# Substitutions in a minibinder against a putative HAD-superfamily hydrolase

The site on this putative HAD-superfamily hydrolase from Thermodesulfobacteriota poses a problem of mixed chemistry. Aliphatic side chains lie beside histidines, acids, arginines and the exposed backbone of a loop, so a binder must cover nonpolar surface without stranding polar groups. All structures and binding effects described here are model predictions, not experimental findings.

Target sequence: MIDALIFDLDNTVYPASASLFPLIDARINRYMMEHAGIPEDQVDHLRRSYWKEYGLTMVGLTLHHGVDPEEYLEYVHDVNVMDVLQPCPELAISLAALPGTKVILTNGSLGHAHRVLEALGIRDVFTEIFDVRLASYRPKPYPEPYREVLKRLGYAGSRCIMVEDMALNLKTAKDFGMSTVLIGPGNGETYVDVRIDEVATFPAAYEQILQLLE

Starting binder, 64 residues: MTLSEFIESTNTKDRYRMGAKVFMINLNTEHILTTTDKKVKAKATRLLKAAIKKLIEQIERILQ

A model of the two together, with the target as the first chain:
Amino acid sequence: MIDALIFDLDNTVYPASASLFPLIDARINRYMMEHAGIPEDQVDHLRRSYWKEYGLTMVGLTLHHGVDPEEYLEYVHDVNVMDVLQPCPELAISLAALPGTKVILTNGSLGHAHRVLEALGIRDVFTEIFDVRLASYRPKPYPEPYREVLKRLGYAGSRCIMVEDMALNLKTAKDFGMSTVLIGPGNGETYVDVRIDEVATFPAAYEQILQLLE
Amino acid sequence: MTLSEFIESTNTKDRYRMGAKVFMINLNTEHILTTTDKKVKAKATRLLKAAIKKLIEQIERILQ
């Protein structure tokens, strides 16, 4: 019934409490001030605005400030993941035991994804890592990355589960017929099939999805 | 050979650099075509031209 499990990276395969994403946040803020010329007092506002409108700050920076996405990605992912991430061998075992192809679909960069997955000890679980370049820098929740990942996998969306910490990214996944699992708090979104607090409990969510698809 | 085919035929670093410029071109083109604000259109046009110039420079470097 399910042929592929598509996981987001940041705040999904590791919890927000791991403090990795705040390191990236600090790099994003610094980039905006030092390289995009944005006054410090406008940074928070623009980040919220661009995230709300485009789903990713990078798109707003590109559109409104002429930021080169490759320069941006290289800068913001220049963080030491080993400082904050620990191996999760139990997670590697539990995910590997689930049937189907397991892949990463991230709005981040391939290099960052490799470093994160290596630090967590779960790299071998995933047969492919699809980064923001998959759809020529069109990030989730734009439809292009979803279309491209399904094309690469060779499965209909109805045979895939997407696991995400951002509800808006799951809305587009539902439009492609995917089953949807939200990690973290939700607001009762109708396009979220199952909500869990952390990726460690995903095997239970997988079984819930199978029951819903019966 | 199309531009997409040329970009895909280059090494990883050049492919990323050119792909980034194509994204910037496409994003600003979409903005130009959808906006009714003359000031926004002028800015998007300026950004589009800059991205095209940088893409041409990258292609020239590769073809040397």
């Amino acid at each position: 019934m399910i042929d592929a499990l598509i996981f987001d990276l940041d705040n999904t395969v590791y919890p927000a409490s791991a403090s990795l994403f705040p390191l990236i946040d600090a790099r994003i803020n610094r980039y905006m001030m030092e390289h995009a010329g944005i006054p410090e007092d406008q940074v928070d506002h623009l980040r919220r605005s661009y995230w709300k409108e485009y789903g990713l700050t990078m798109v707003g920076l590109t559109l409104h400030h002429g930021v080169d996405p490759e320069e941006y990605l290289e800068y913001v992912h220049d963080v030491n993941v080993m400082d904050v991430l620990q191996p999760c061998p139990e997670l590697a075992i539990s995910l590997a035991a689930l049937p189907g192809t397991k892949v990463i679909l991230t709005n981040g960069s391939l290099g960052h994804a490799h470093r994160v997955l290596e630090a967590l000890g779960i790299r071998d679980v995933f047969t492919e890592i699809f980064d923001v370049r998959l759809a020529s820098y069109r990030p989730k929740p734009y439809p292009e990355p979803y279309r491209e990942v399904l094309k690469r996998l060779g499965y209909a969306g109805s045979r895939c589960i997407m696991v995400e910490d951002m509800a808006l990214n799951l809305k587009t996944a539902k439009d492609f017929g995917m089953s949807t699992v939200l990690i973290g708090p939700g607001n009762g979104e109708t396009y979220v099939d199952v909500r869990i607090d952390e990726v460690a409990t995903f095997p239970a969510a997988y079984e819930q999805i199978l029951q819903l698809l019966e | 050979m199309t531009l997409s085919e040329f970009i895909e035929s280059t090494n990883t670093k050049d492919r990323y650099r050119m792909g980034a410029k194509v994204f910037m071109i496409n994003l600003n083109t979409e903005h130009i075509l959808t906006t009714t604000d003359k000031k926004v259109k002028a800015k998007a046009t300026r950004l589009l031209k800059a991205a095209i110039k940088k893409l041409i420079e990258q292609i020239e470097r590769i073809l040397q």

The binder presents its second helix (including Y16 to H31) and its third (including K43 and L47) to target residues V59 to E70 and R133 to R138. Each mutant is made from the best design so far, and its substitutions are carried forward only if it replaces that design.

## Y16→F/K43→N

Binder Y16 rests against target E70 and R133, with its backbone hydrogen-bonded to target Y137, while K43 bonds to the backbone of target H64. The model estimates that Y16→F/K43→N greatly diminishes binding. It cannot place the mutant reliably. Losing a hydroxyl near charged residues or shortening the reach toward H64 could be responsible.

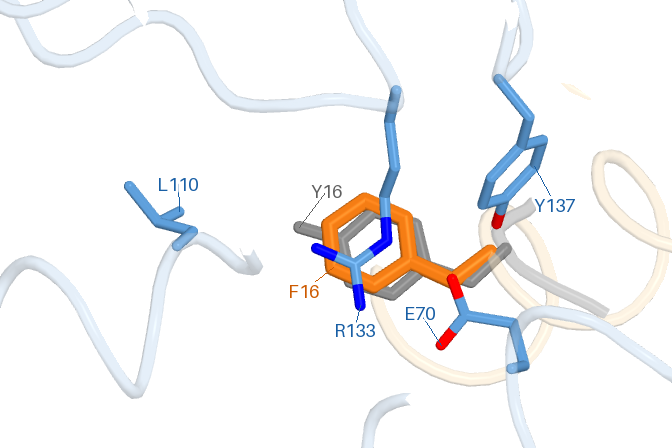
Y16→F beside target E70, R133 and Y137, with the old side chain gray, the new one orange and target residues blue. Throughout, dashed lines are the polar contacts of just the one model drawn; only those that persist from model to model count as bonds in the text.

## E30→Q/L47→M

Binder E30 forms a salt bridge with target R138, and L47 lies against target G66. Carrying E30→Q/L47→M, the binder is predicted to bind far worse than the best design so far. M47 reaches target H65 as well as G66, but neutral Q30 has no lasting partner. The lost charge pair may contribute, although neither substitution is tested alone.

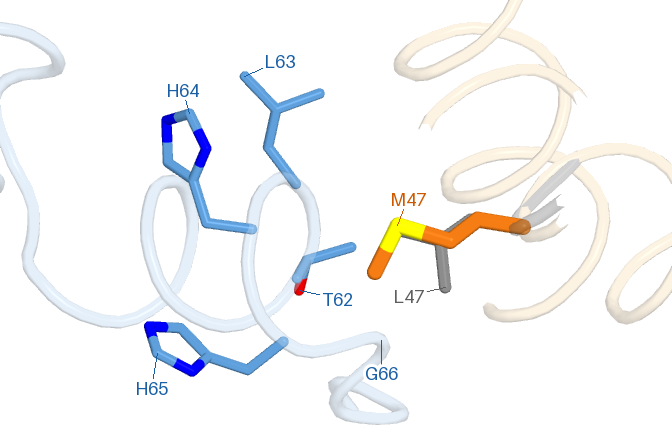
L47→M beside target H65 and G66.

## M24→Q/L47→M

Binder M24 spans target T62, G66, D68 and P69, and L47 touches G66. The model says M24→Q/L47→M weakens the interface. Q24 keeps T62 and P69 and hydrogen-bonds to the backbone of target G66 and V67, while M47 touches only H65. The new bonds may not repay the cost of burying an amide, though M47 could share the blame.

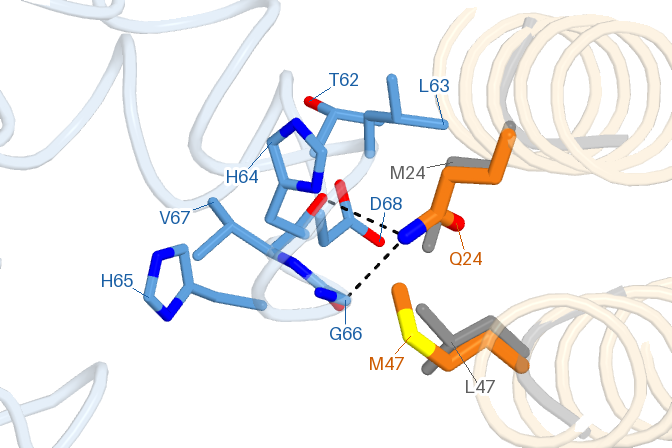
M24→Q/L47→M around target T62 to D68.

## Y16→K/A20→P

Binder Y16 contacts target E70, R133 and Y137, and A20 nestles against P69, E70 and Y137. With Y16→K/A20→P applied, predicted binding is sharply reduced. No dependable arrangement of the complex emerges. Proline lacks the amide hydrogen that a helix needs and may distort the binding helix, while K16 brings positive charge near target R133.

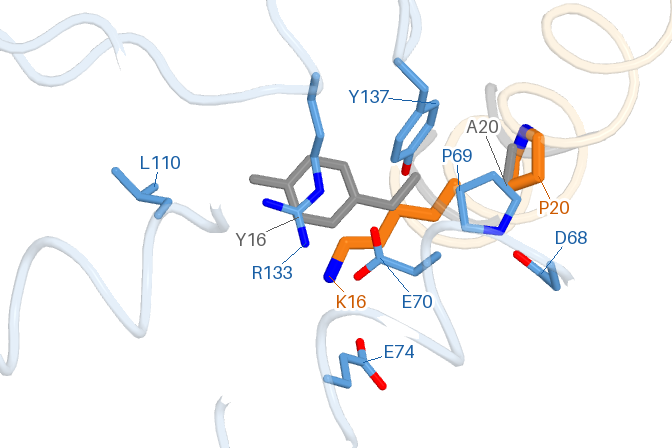
Y16→K/A20→P near target P69, E70, R133 and Y137.

## N28→H/E30→M

Binder N28 only grazes target T62 and L63, and E30 pairs with target R138. In the model, the N28→H/E30→M variant looks like neither a better nor a worse binder, and it is not kept. H28 bonds to the T62 backbone and leans on L63, whereas M30 makes no lasting contact. Binder M24 also loses target G66, and L27 loses V59. Either gains offset losses or the salt bridge matters little.

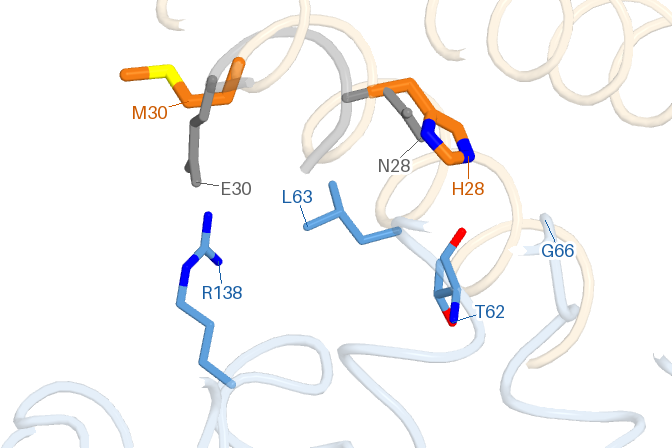
N28→H/E30→M with target T62, L63 and R138.

## M24→L

Binder M24 lies across target T62, G66, D68 and P69. Relative to the best design so far, M24→L makes the predicted interaction much weaker. The model finds no convincing placement for the binder. Leucine is also hydrophobic, so shape is the likely problem: its branched, shorter side chain may not follow the target loop as flexible methionine does.

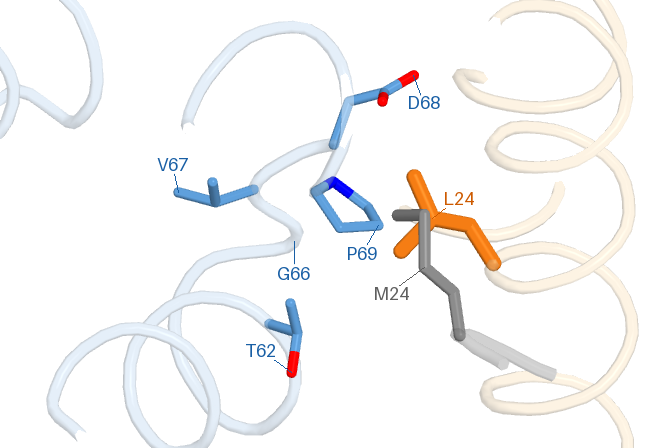
M24→L beside target T62 and G66 to P69.

## Y16→N/L47→F

Binder Y16 meets target E70, R133 and Y137, while L47 touches only target G66. The model estimates that Y16→N/L47→F boosts binding, and this mutant becomes the best design so far. N16 preserves the tyrosine's contacts, including the backbone hydrogen bond. F47 covers target H64, H65 and G66, although M24 loses G66. The ring's broader coverage is a plausible source of the gain, but N16 may also contribute.

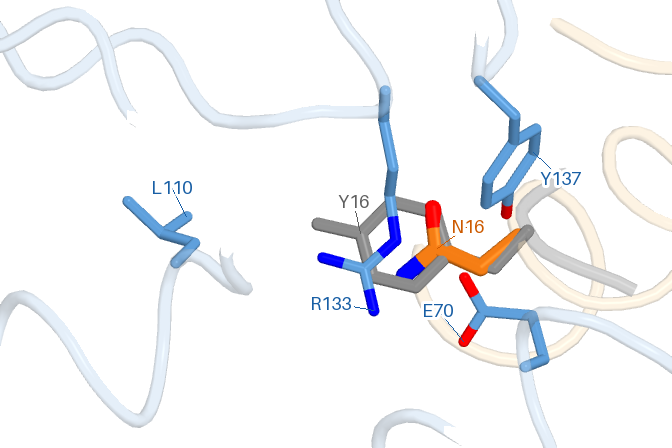
Y16→N beside target E70, R133 and Y137.

## F23→W/F47→L

Binder F23 sits against target T62, P69 and Y137, and F47 covers H64 to G66. Carrying F23→W/F47→L, the binder is expected to bind worse than the best design so far. W23 adds target V59 and S136, bonding to the S136 backbone, but L47 touches only G66. The N16 bond to Y137 and the E30 salt bridge disappear. The bulky indole may displace its neighbors while leucine gives up coverage.

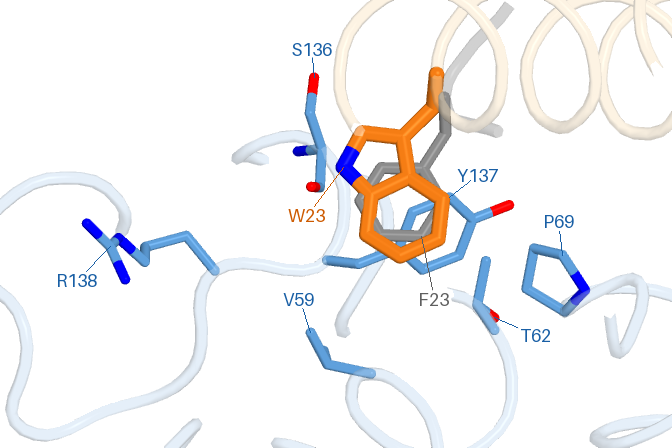
F23→W among target V59, T62, P69, S136 and Y137.

## K43→Q/F47→Q

Binder K43 bonds to the backbone of target H64, and F47 lies over H64, H65 and G66. The model says K43→Q/F47→Q weakens the interface. Q43 retains the bond, while Q47 touches G66 and bonds to the backbone of target L63 and G66. These polar contacts may be a poor exchange for a ring against the histidines, though the lysine's charge is lost too.

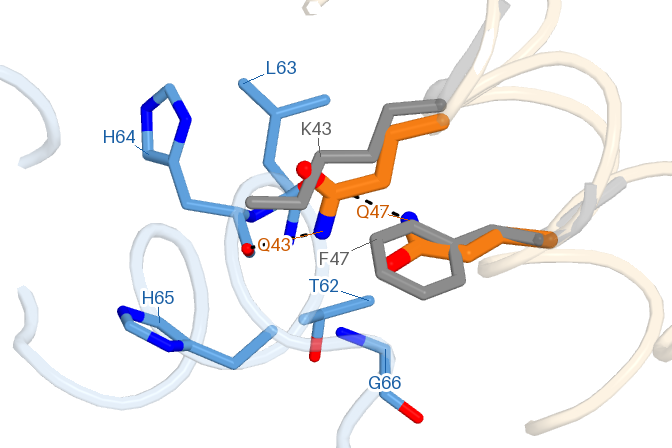
K43→Q/F47→Q beside target L63 to G66.

## F47→S

Binder F47 covers target H64, H65 and G66. With F47→S applied, binding is presumably reduced, according to the model. S47 makes no lasting target contact, and the contacts regained by binder F23 with R138 and M24 with G66 do not compensate. This lone substitution supports a role for the ring, probably in burying a patch that serine cannot reach.

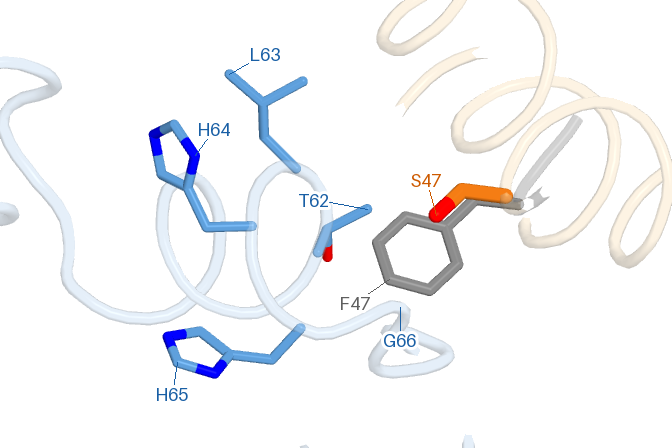
F47→S beside target H64, H65 and G66.

## V40→E/I52→T

Neither V40 nor I52, both in the binder's third helix, makes lasting contact with the target. The V40→E/I52→T variant is predicted to be a better binder and becomes the best design so far. E40 brushes target H64, T52 remains out of contact, and binder K43 now rests against H64. E40 might help position that lysine, but such small changes do not clearly explain the gain.

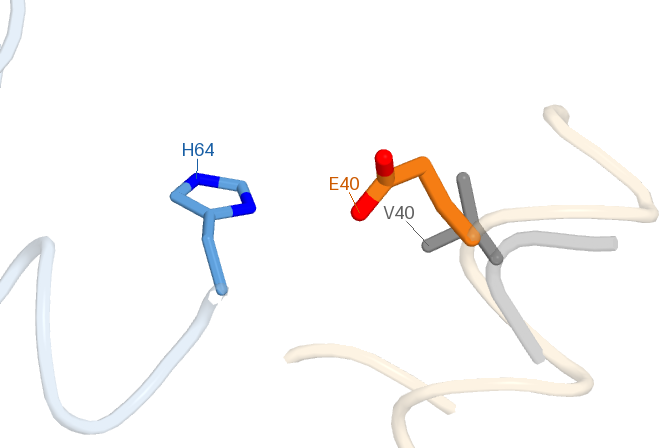
V40→E near target H64.

## G19→Q/M24→Q

Binder G19 is in marginal contact with target Y137, and M24 lies against T62, D68 and P69. Relative to the best design so far, G19→Q/M24→Q makes the computed interaction weaker. Q19 still only skims Y137. Q24 again bonds to the backbone of target G66 and V67 and gives up D68. A second loss involving Q24 suggests that methionine suits this spot better, although glutamine is never tested alone.

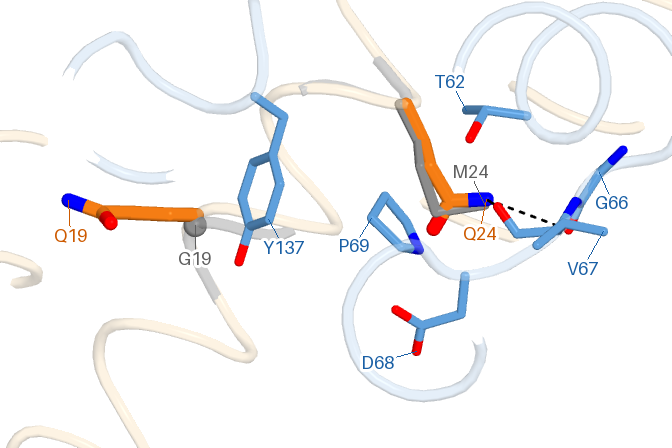
G19→Q/M24→Q with target T62, G66 to P69 and Y137.

## N16→T/F23→Y

Binder N16 touches target E70 and R133 and bonds through its backbone to Y137, while F23 contacts T62, P69 and Y137. The model estimates that N16→T/F23→Y greatly diminishes binding. T16 loses the hydrogen bond, and Y23 keeps the same neighbors. Elsewhere, binder A20, M24 and L27 lose target Y137, T62 and V59, respectively. The added hydroxyl or the β-branched threonine may unseat the helix.

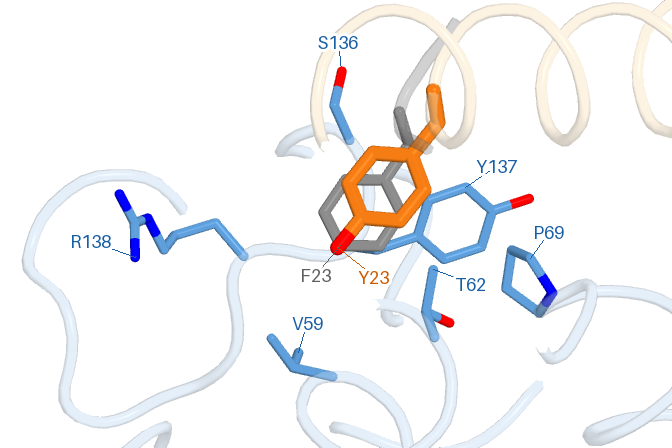
F23→Y among target T62, P69 and Y137.

## A44→V

Binder A44, in the third helix, has no persistent target contact. Carrying A44→V, the binder is predicted to bind worse than the best design so far. V44 just reaches target L63, while neighboring K43 no longer rests against H64. Valine is bulkier and less favorable in helices than alanine, and may disturb the local fit.

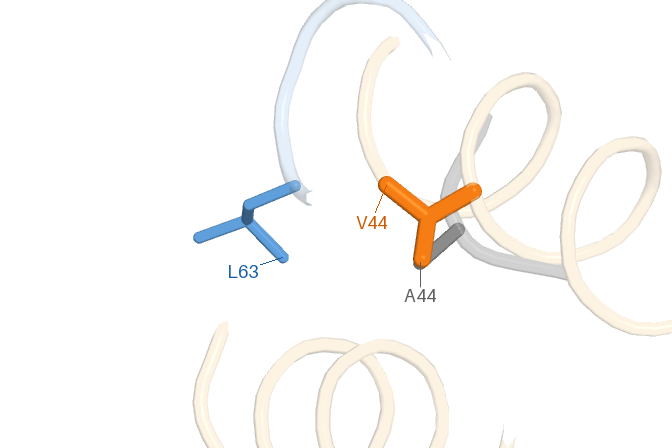
A44→V near target L63.

## N28→Y

Binder N28 makes only glancing contact with target T62 and L63. The model says N28→Y strengthens the interface, making this mutant the best design so far. Y28 lies against both residues and hydrogen-bonds to the T62 backbone. Tyrosine probably suits this mixed surface because its ring covers nonpolar atoms while its hydroxyl satisfies a backbone group. H28 makes a similar bond but covers less.

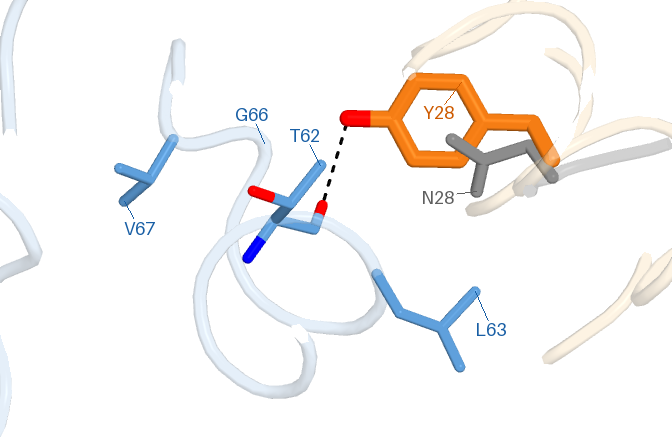
N28→Y beside target T62 and L63.

## N16→V/M24→F

Binder N16 contacts target E70, R133 and Y137, and M24 contacts T62, D68 and P69. With N16→V/M24→F applied, modelled binding is greatly reduced. The binder shifts: V16 bonds through its backbone to target S136, and F24 trades D68 for Y137. Binder H31 gains target H64, but A20 loses P69 and E70, and K21 loses its salt bridge to D68. A rigid ring at 24 may not fit the original arrangement, though V16 could also drive the shift.

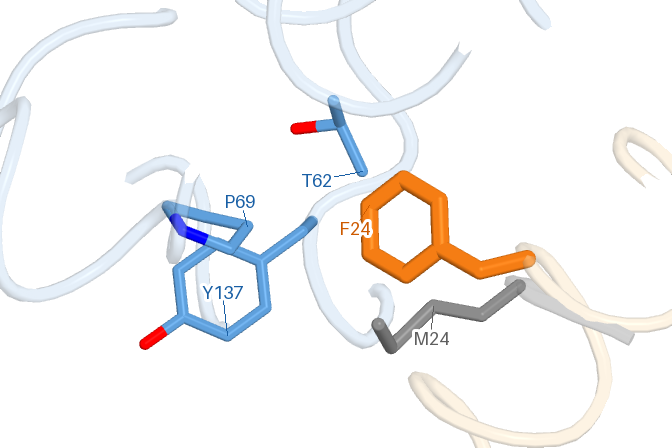
M24→F with target T62, P69 and Y137, the old binder overlaid on the new pose.

## A20→H/L27→A

Binder A20 fits against target P69, E70 and Y137, and L27 against V59, T62 and L63. In the model, the A20→H/L27→A variant looks like a far worse binder. Its position on the target is uncertain. Histidine probably crowds a tight space and alanine probably leaves a nonpolar patch uncovered, and either could suffice.

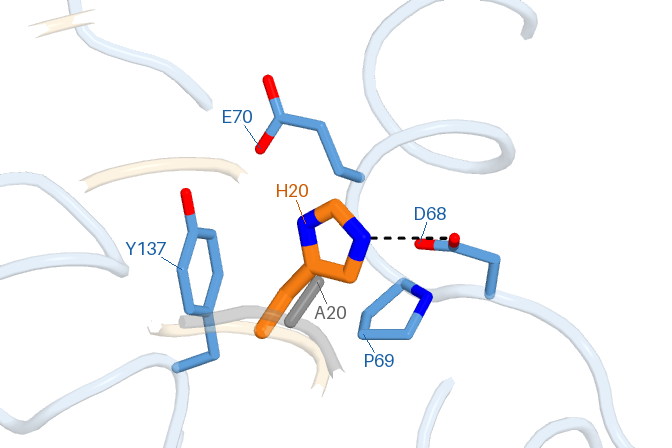
A20→H beside target P69, E70 and Y137.

## F23→Y/Y28→K

Binder F23 touches target T62, P69 and Y137, while Y28 covers T62 and L63 and bonds to the T62 backbone. Relative to the best design so far, F23→Y/Y28→K makes the predicted interaction much weaker. Y23 keeps its neighbors, and K28 bonds to the T62 and L63 backbone but covers only L63. Binder K43 no longer rests against target H64. M24 loses T62 and L27 loses V59, as in the earlier Y23 mutant, which casts suspicion on the hydroxyl without clearing K28.

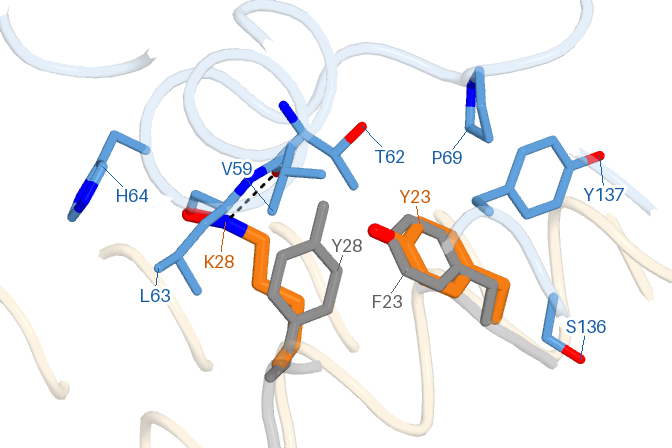
F23→Y/Y28→K with target T62, L63, P69 and Y137.

## The final design

The best design overall carries Y16→N/N28→Y/V40→E/L47→F/I52→T. It is predicted to bind far better than the starting binder, and its interface is modelled with confidence.

Final sequence: MTLSEFIESTNTKDRNRMGAKVFMINLYTEHILTTTDKKEKAKATRFLKAATKKLIEQIERILQ

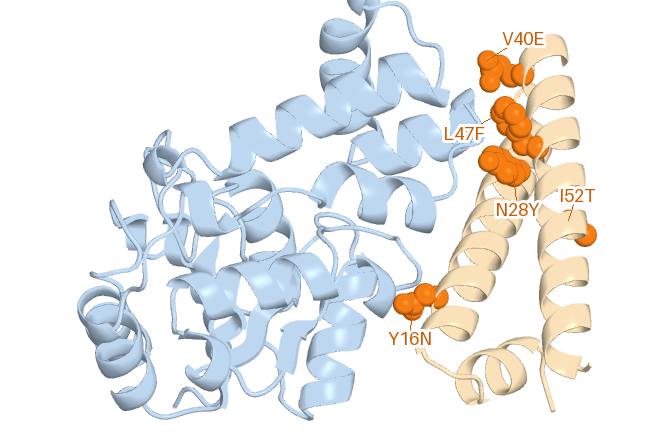
The final complex, with the target pale blue, the binder pale orange and side chains that differ from the start as orange spheres.

## What the predictions favor at this site

The predictions favor a closely fitted nonpolar core on the binder's second helix: small A20 against target P69 and Y137, F23 between T62 and Y137, flexible M24 along the loop, and L27 on V59, T62 and L63. Aromatic rings extend this core, with Y28 on target T62 and L63 and F47 over H64 to G66. Single substitutions directly support M24, Y28, F47 and a small residue at 44, whereas evidence for the other positions tested comes from paired changes.

At the rim, the favored design places polar N16 by target E70 and R133, K21 by D68, E30 by R138 and K43 by the H64 backbone, although the E30 salt bridge may be dispensable. E40 and T52 help as a pair in the model, for unclear reasons.

The predictions argue against proline or bulk at 20, larger rings at 23, branched, aromatic or polar replacements at 24, truncation at 27 and valine at 44. New hydrogen bonds to the target backbone appear most useful when nonpolar coverage comes with them.